# Nanobody design against an alkyl sulfatase C-terminal domain-containing protein

The starting design is a nanobody (VHH) that sits across helices and loops of its target, an alkyl sulfatase C-terminal domain-containing protein from Methanomicrobia.

Target sequence: MKITPGGFGAIDDHFVPFMPISDLLRIMAVRLNATKSLDKDMIVALSLTDMKNRAEPSDYSLHIRTGILEALPKEAETAEFTVATDSLVWKNLGLGKLDPHEAVEKGEVTITGGEPEAFYEFLGLFN

Starting nanobody: DVQLVESGGGLVQPGGSLRLSCAASESSIGDQFNAWYRQGPGEQRELVAVIWLSDVILYADSVKGRFTISRDNAKNMVYLLMSNLRPEDTAVYYCNRDLNNPWGQGTQVTVSS

In silico complex, binder last:
């Protein structure tokens, strides 16, 4: 997902840490590309490593089906792969401020149960 | 297409107050958040206040305690109440509600004696 400077690129980096995860996920749901995702039916598990043992959810089930993203604050029962990352890294990825290839190469994102290519394809479904 | 129209700016003395309004010129679709930005002379546009769909509100440190963002969903309006205005608040103020929405013309706020 890529955000151009004229649209949402004006969310200053110092605001990003304070954005609720729920609002980021709503932004991602709105930005899901309908054409690219219409034939998809997949579940991705998201684990936010810095949010363990907090009042807020640390685990999300991200279900894409027929052009719609349903994000639920629960562990996915079945998933094609798991994305483990810090919540700030996830927000920067969802806002298009961070290249997912770089994030994986630097060890900021860990993919288990699948290959990094599946993660890049997943994020590529978002505008 | 859909445009956001800012209004309520003007010339005001230091310590004064203004309320800015943000209206859609037509039916709005795809609201993701509600935010106010400003751009001072020779400066880059900066985020001043945001109210997320979750109703969480964030302010830039420079305006915290002086500015209040609010929205009226029934009227499809977003407001910025600015109090205790300072010369450094002089800027063109813009609202935005969508990641890809183009910027409007803005509304000029000038704080001067």
């Amino acid at each position: 997902m890529k955000i151009t400077p004229g649209g949402f690129g004006a969310i200053d980096d110092h605001f990003v840490p304070f954005m609720p995860i729920s609002d980021l996920l709503r932004i991602m749901a709105v930005r899901l590309n309908a054409t690219k995702s219409l034939d998809k039916d997949m579940i991705v598990a998201l684990s936010l490593t810095d949010m363990k043992n907090r009042a807020e959810p640390s685990d999300y089930s991200l279900h894409i089906r027929t052009g719609i993203l349903e994000a639920l604050p629960k562990e996915a029962e079945t998933a094609e792969f798991t994305v483990a990352t810090d919540s700030l890294v996830w927000k920067n990825l969802g806002l298009g401020k961070l290249d997912p290839h770089e994030a994986v190469e630097k060890g900021e994102v860990t993919i288990t149960g699948g290959e990094p290519e599946a993660f890049y394809e997943f994020l590529g479904l978002f505008n | 297409d859909v445009q956001l129209v800012e209004s309520g700016g003007g010339l005001v003395q230091p310590g004064g107050s203004l309320r800015l309004s943000c209206a859609a010129s037509e039916s709005s679709i795809g609201d993701q958040f509600n935010a106010w930005y400003r751009q001072g002379p020779g400066e880059q546009r900066e985020l001043v206040a945001v109210i997320w769909l979750s109703d969480v509100i964030l302010y830039a440190d420079s305006v915290k305690g002086r500015f209040t963002i609010s929205r009226d969903n029934a009227k499809n309006m977003v407001y910025l109440l600015m109090s205790n205005l300072r010369p450094e608040d002089t800027a063109v103020y813009y609202c935005n509600r969508d990641l890809n929405n183009p910027w409007g013309q803005g509304t000029q706020v000038t704080v001067s004696s």

CDR2 supplies most of the interface. The binder's W52 rests against target I11, M19, P20 and D23, while its L53 and S54 hydrogen-bond to target D23. Binder V56 meets target P20, and binder L58 covers target F15 and F18. From CDR1 and CDR3, Q32 and L99 reach target V30 and I27 respectively, while framework Y37 and L47 touch target A10 and F15.

Every structure and every effect on binding here is a computer prediction, not a measurement. Numbering is sequential along each chain and follows no antibody scheme. Each mutant is made from, and compared with, the working design, initially the starting nanobody.

## S54F+N101W

S54F+N101W is predicted to weaken binding. The binder's S54 hydrogen-bonds to target D23 through both backbone and side chain, whereas its N101 has no lasting contact. The mutant cannot be placed reliably on the target. Losing the serine hydroxyl is a plausible cause, although the tryptophan may contribute.

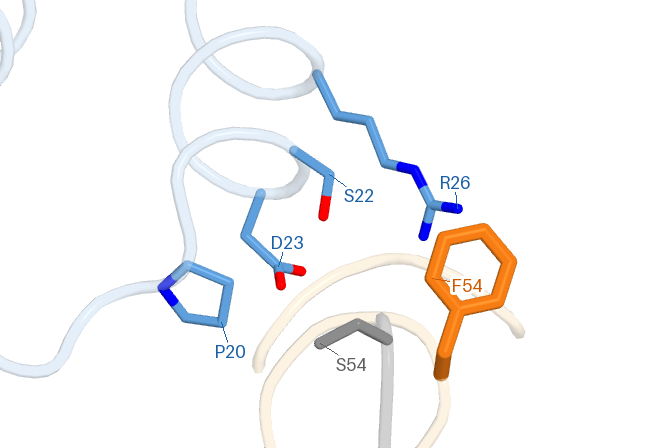
S54F, overlaid on the earlier design's pose, with the old side chain gray, the new one orange and target P20, S22, D23 and R26 blue. In every panel, a dashed line is a polar contact in that particular model; the text counts only contacts that most of the models share.

## Q32L

Q32L is predicted to improve binding and enters the working design. Glutamine at this CDR1 position touches target V30, and leucine keeps that contact while adding target I27. These two nonpolar residues lie about a helical turn apart, forming a patch that probably suits leucine better than a polar amide.

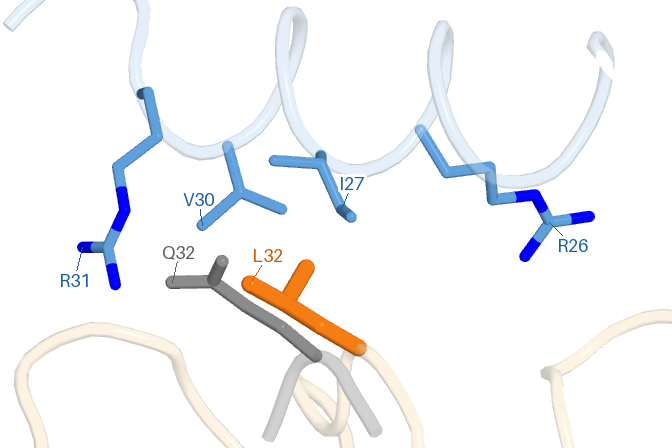
Q32L beside target R26, I27, V30 and R31.

## W52Y+L58F

The W52Y+L58F mutant underperforms by a wide margin in silico. In the working design, W52 spans target I11, M19, P20 and D23, and L58 lies against target F15 and F18. No dependable binding mode emerges for the mutant. Tyrosine may put a hydroxyl into largely nonpolar surroundings, but this pair does not separate that effect from the added bulk at position 58.

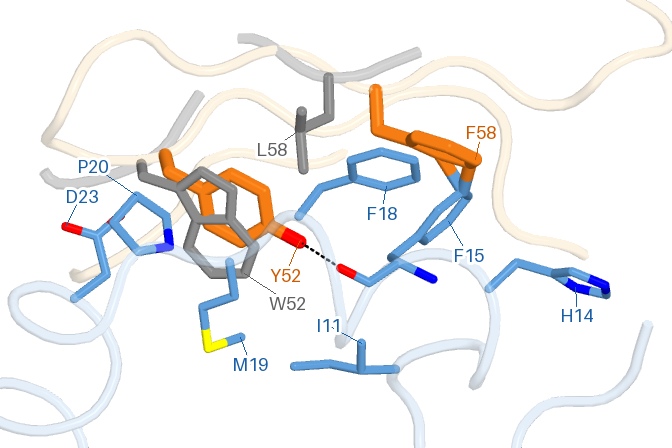
W52Y+L58F among target I11, F15, F18, M19, P20 and D23.

## Y59F+N100Y

Together, Y59F+N100Y are predicted to impair binding. Binder Y59 only grazes target F15, while binder N100 leans on target R31. The changes remove a hydroxyl at one site and add a large ring at the other. The mutant's placement is too uncertain to show which matters.

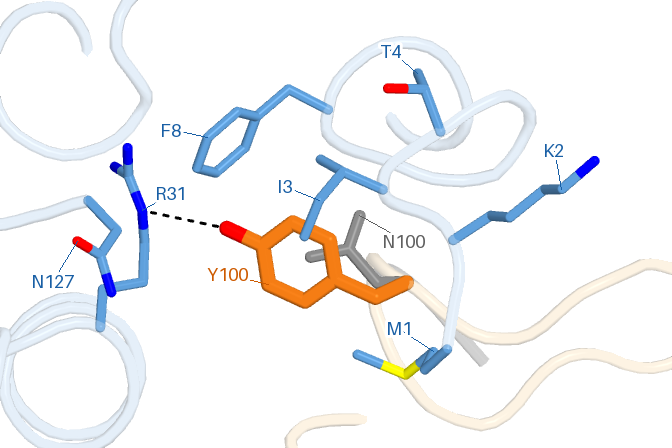
N100Y with nearby target residues, including F8, R31 and N127.

## L32W

L32W is predicted to diminish binding. Tryptophan touches target I27 and V30 just as leucine does, but the nanobody shifts. Binder F33, L53 and L99 gain packing against target I27, D23 and G9 respectively, while the backbone hydrogen bond between binder L47 and target D12 disappears. The larger ring seems to fit only by moving the binder, at a cost the new contacts do not repay.

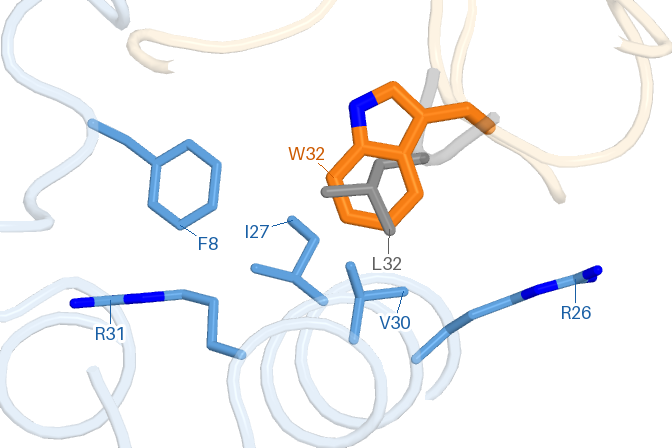
L32W near target F8, R26, I27, V30 and R31.

## L53F

L53F outperforms the working design in silico and is carried forward with Q32L. Phenylalanine preserves leucine's backbone hydrogen bond to target D23 and its contact with target R26. That arginine also gains a backbone hydrogen bond with binder D31 and packing from binder L32. An aromatic face is a good partner for arginine and may help settle it between CDR1 and CDR2.

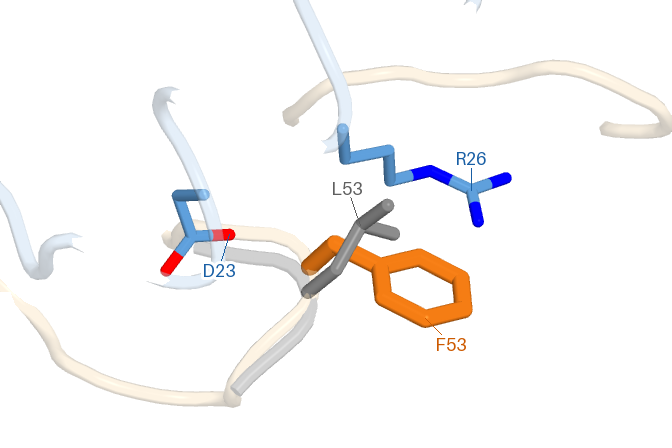
L53F next to target D23 and R26.

## W52N+F53W

W52N+F53W is predicted to weaken binding severely. The changes replace both the ring covering target I11, M19, P20 and D23 and the ring against target R26, and the nanobody no longer has a well-defined position. Small, polar asparagine is probably a poor substitute on that nonpolar surface, though crowding at binder position 53 is also possible.

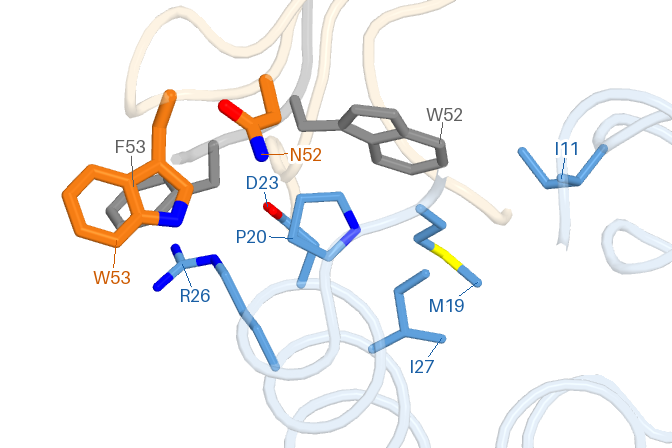
W52N+F53W, overlaid on the earlier design's pose, with target I11, M19, P20, D23, R26 and I27.

## L58F+L99M

With L58F+L99M, the nanobody underperforms in silico. Its F58 retains leucine's contacts with target F15 and F18, and its M99 settles against target F8 and I11, which L99 only skims. However, binder L47 loses its backbone hydrogen bond to target D12, and binder V50 and A60 lose contact with target F15. Disturbed packing around F15 may outweigh the gain in CDR3, but neither change is isolated.

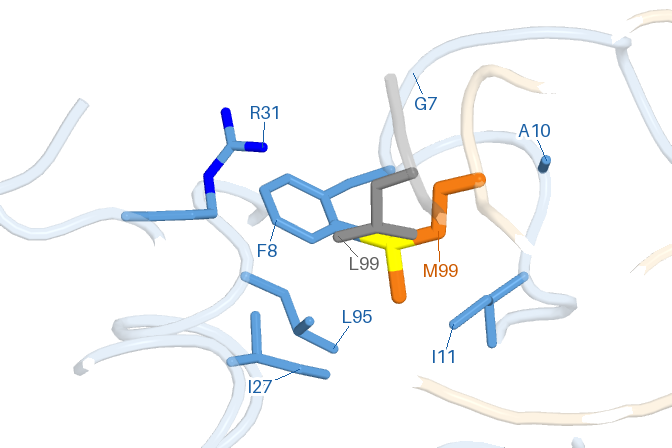
L99M with surrounding target residues, including F8, I11, I27 and R31.

## L99I+N100R

The pair L99I+N100R is predicted to impair binding. Isoleucine gives up leucine's faint contacts with the target and makes no stable ones of its own. Where binder N100 lightly brushes target R31, arginine brings one positive charge close to another. The nanobody moves, and its A60 leaves target F15. Repulsion is a likely contributor, alongside the altered shape at position 99.

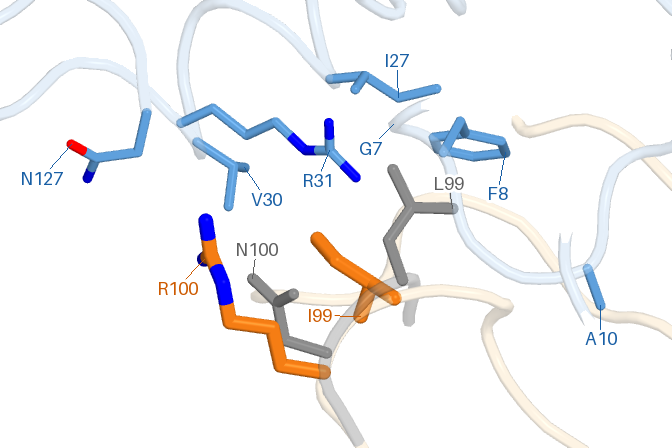
L99I+N100R near target F8, A10, I27, V30 and R31.

## D31Q+L32W

D31Q+L32W is predicted to diminish binding sharply. The backbone hydrogen bond between binder D31 and target R26 gives way to a glancing contact. Binder L32 reaches target R26, I27 and V30, but tryptophan keeps only V30. As the nanobody shifts, its F33 picks up target I27, its L47 loses the bond to target D12, and its A60 loses target F15. The movement echoes that of L32W alone, again suggesting too much bulk at position 32.

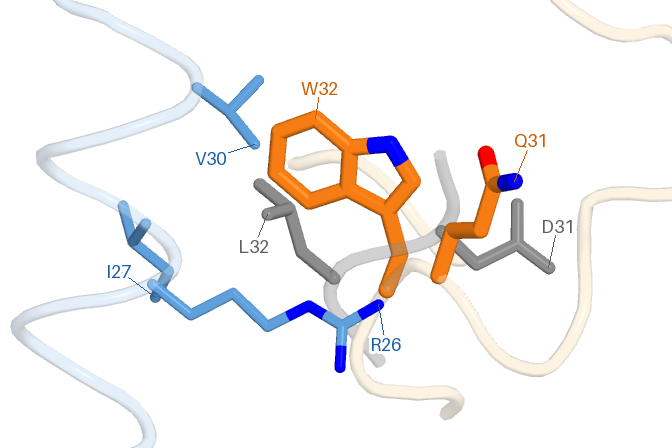
D31Q+L32W beside target R26, I27 and V30.

## V50Y

V50Y underperforms heavily in silico. The compact valine in CDR2 sits against target F15, as do binder L47 and L58. With tyrosine there, no convincing complex is modelled. The likeliest reading is that this cluster has no room for another ring.

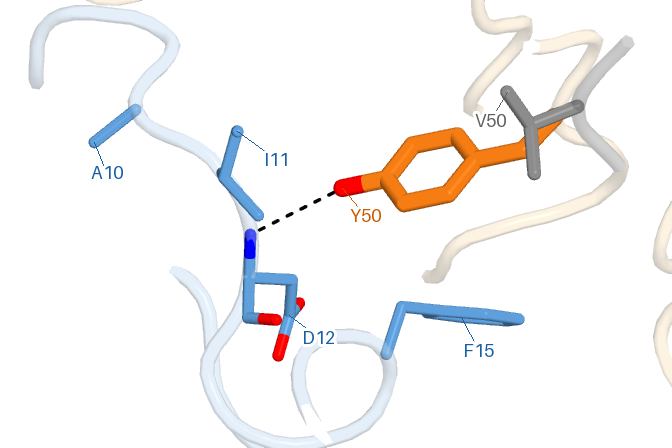
V50Y with target A10, I11, D12 and F15.

## Y59V

The single change Y59V is predicted to weaken binding. Tyrosine and valine both make only marginal contact with target F15, so the contacts do not explain the result.

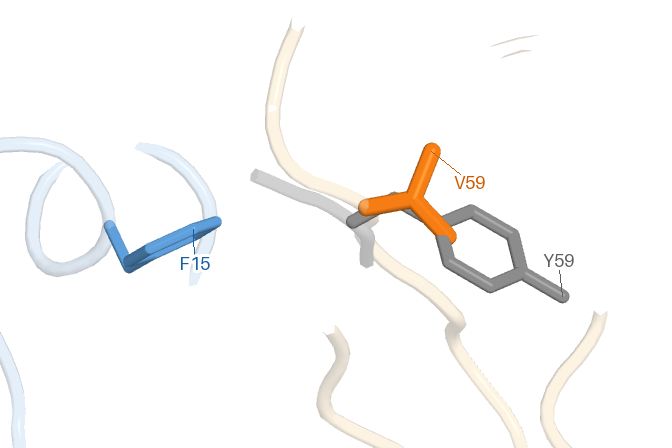
Y59V and target F15.

## S54K+Y59V

Combining S54K+Y59V is predicted to impair binding greatly. Lysine removes the serine hydroxyl that bonds to target D23, and the mutant's position on the target becomes uncertain. Y59V alone costs less, which points to additional harm from S54K. Although lysine's charge complements aspartate, its long chain probably cannot reproduce serine's close fit.

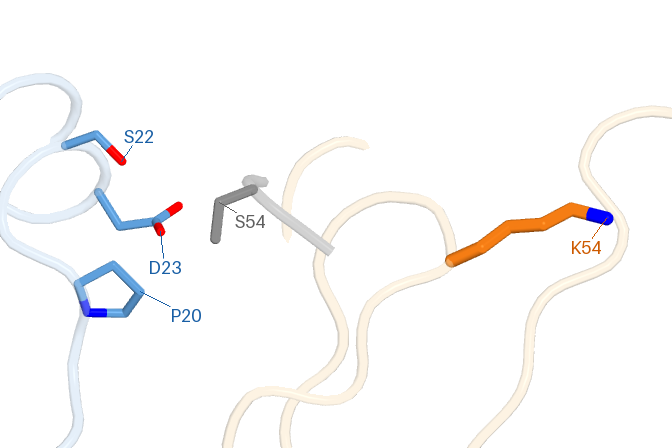
S54K, overlaid on the earlier design's pose, with target P20, S22 and D23.

## W52V

In silico, W52V underperforms the working design badly. Tryptophan bridges target I11, M19, P20 and D23, and with valine in its place the nanobody finds no reliable seat. Valine is nonpolar but probably too short to cover this surface.

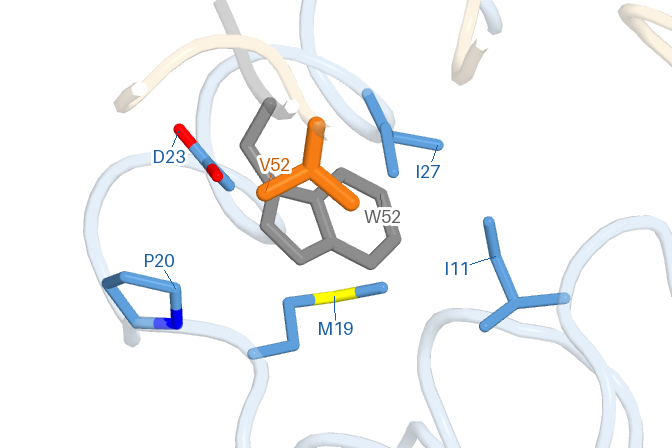
W52V among target I11, M19, P20, D23 and I27.

## D31A

D31A leaves predicted binding about the same, and the working design keeps its aspartate. The backbone hydrogen bond to target R26 is lost, and alanine makes no persistent contact. Neither that bond nor the negative charge at binder position 31 appears essential.

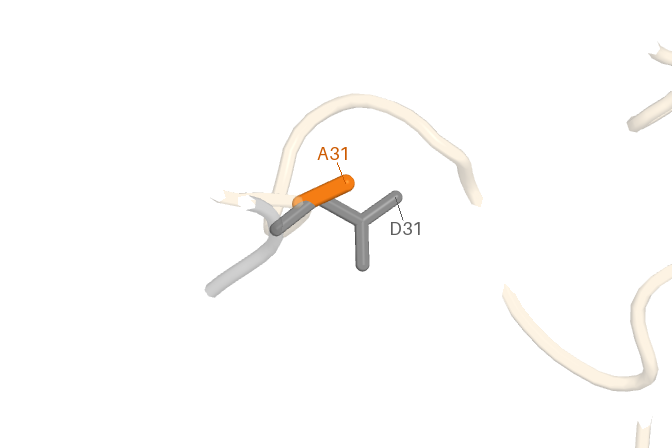
D31A, with no target residue close enough to be drawn.

## S54L

S54L is predicted to diminish binding substantially. Leucine cannot replace serine's side-chain hydrogen bond to target D23, and the model finds no trustworthy arrangement for the complex. As with phenylalanine and lysine here, the result suggests that D23 favors a small hydrogen-bond donor.

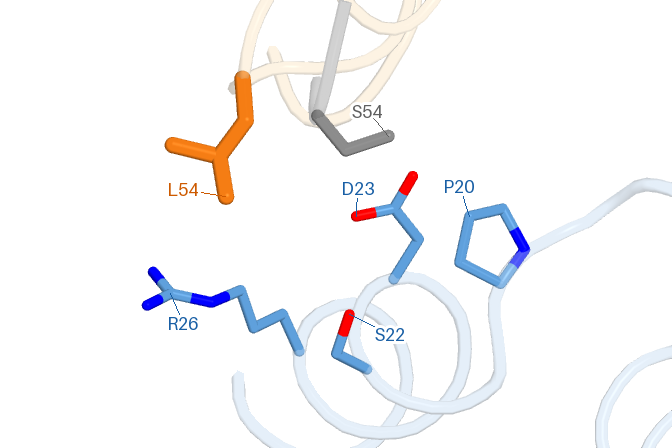
S54L beside target P20, S22, D23 and R26.

## W52F+N100E

W52F+N100E is predicted to boost binding greatly, and both changes join the working design. Phenylalanine keeps tryptophan's contacts with target I11, M19, P20 and D23. In CDR3, glutamate turns asparagine's faint contact with target R31 into a salt bridge, while elsewhere binder A60 loses target F15. The new charge pair is a plausible source of the gain, but neither change is tested alone.

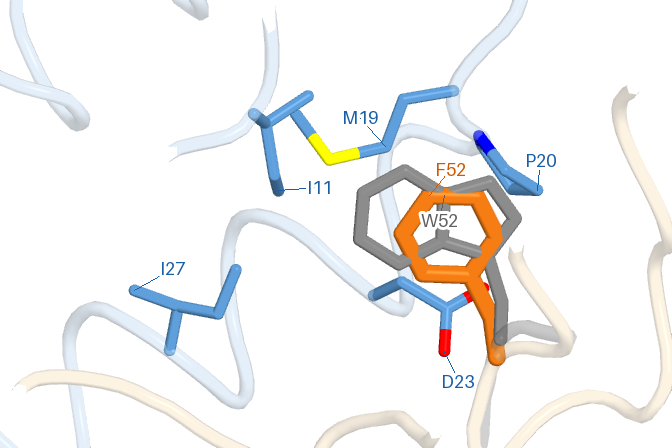
W52F among target I11, M19, P20, D23 and I27.

## The final design: Q32L+W52F+L53F+N100E

The best design overall carries Q32L+W52F+L53F+N100E. It far outperforms the starting nanobody in silico, and its interface is modelled with confidence.

Final nanobody: DVQLVESGGGLVQPGGSLRLSCAASESSIGDLFNAWYRQGPGEQRELVAVIFFSDVILYADSVKGRFTISRDNAKNMVYLLMSNLRPEDTAVYYCNRDLENPWGQGTQVTVSS

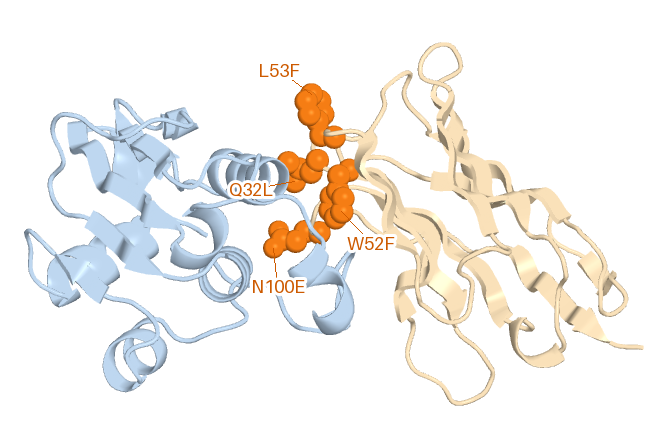
The whole final complex, with the target pale blue, the binder pale orange and the side chains that differ from the start as orange spheres.

## What this target wants from a binder

The predictions favor an interface centered on CDR2. Binder position 52 suits phenylalanine or tryptophan over target I11, M19 and P20, position 53 suits phenylalanine against target R26, and position 54 suits serine, which hydrogen-bonds to target D23. Moderately sized aliphatic side chains serve the neighboring patches, with binder L32 on target I27 and V30, and binder L47, V50 and L58 around target F15. Glutamate at binder position 100, opposite target R31, is favored at least in combination with F52.

On the binder, the predictions argue against small side chains at 52, large ones at 54, tryptophan at 32, tyrosine at 50 and valine at 59. Tyrosine at 52, phenylalanine at 58 and a positive charge at 100 also look unfavorable, though that evidence comes only from paired changes.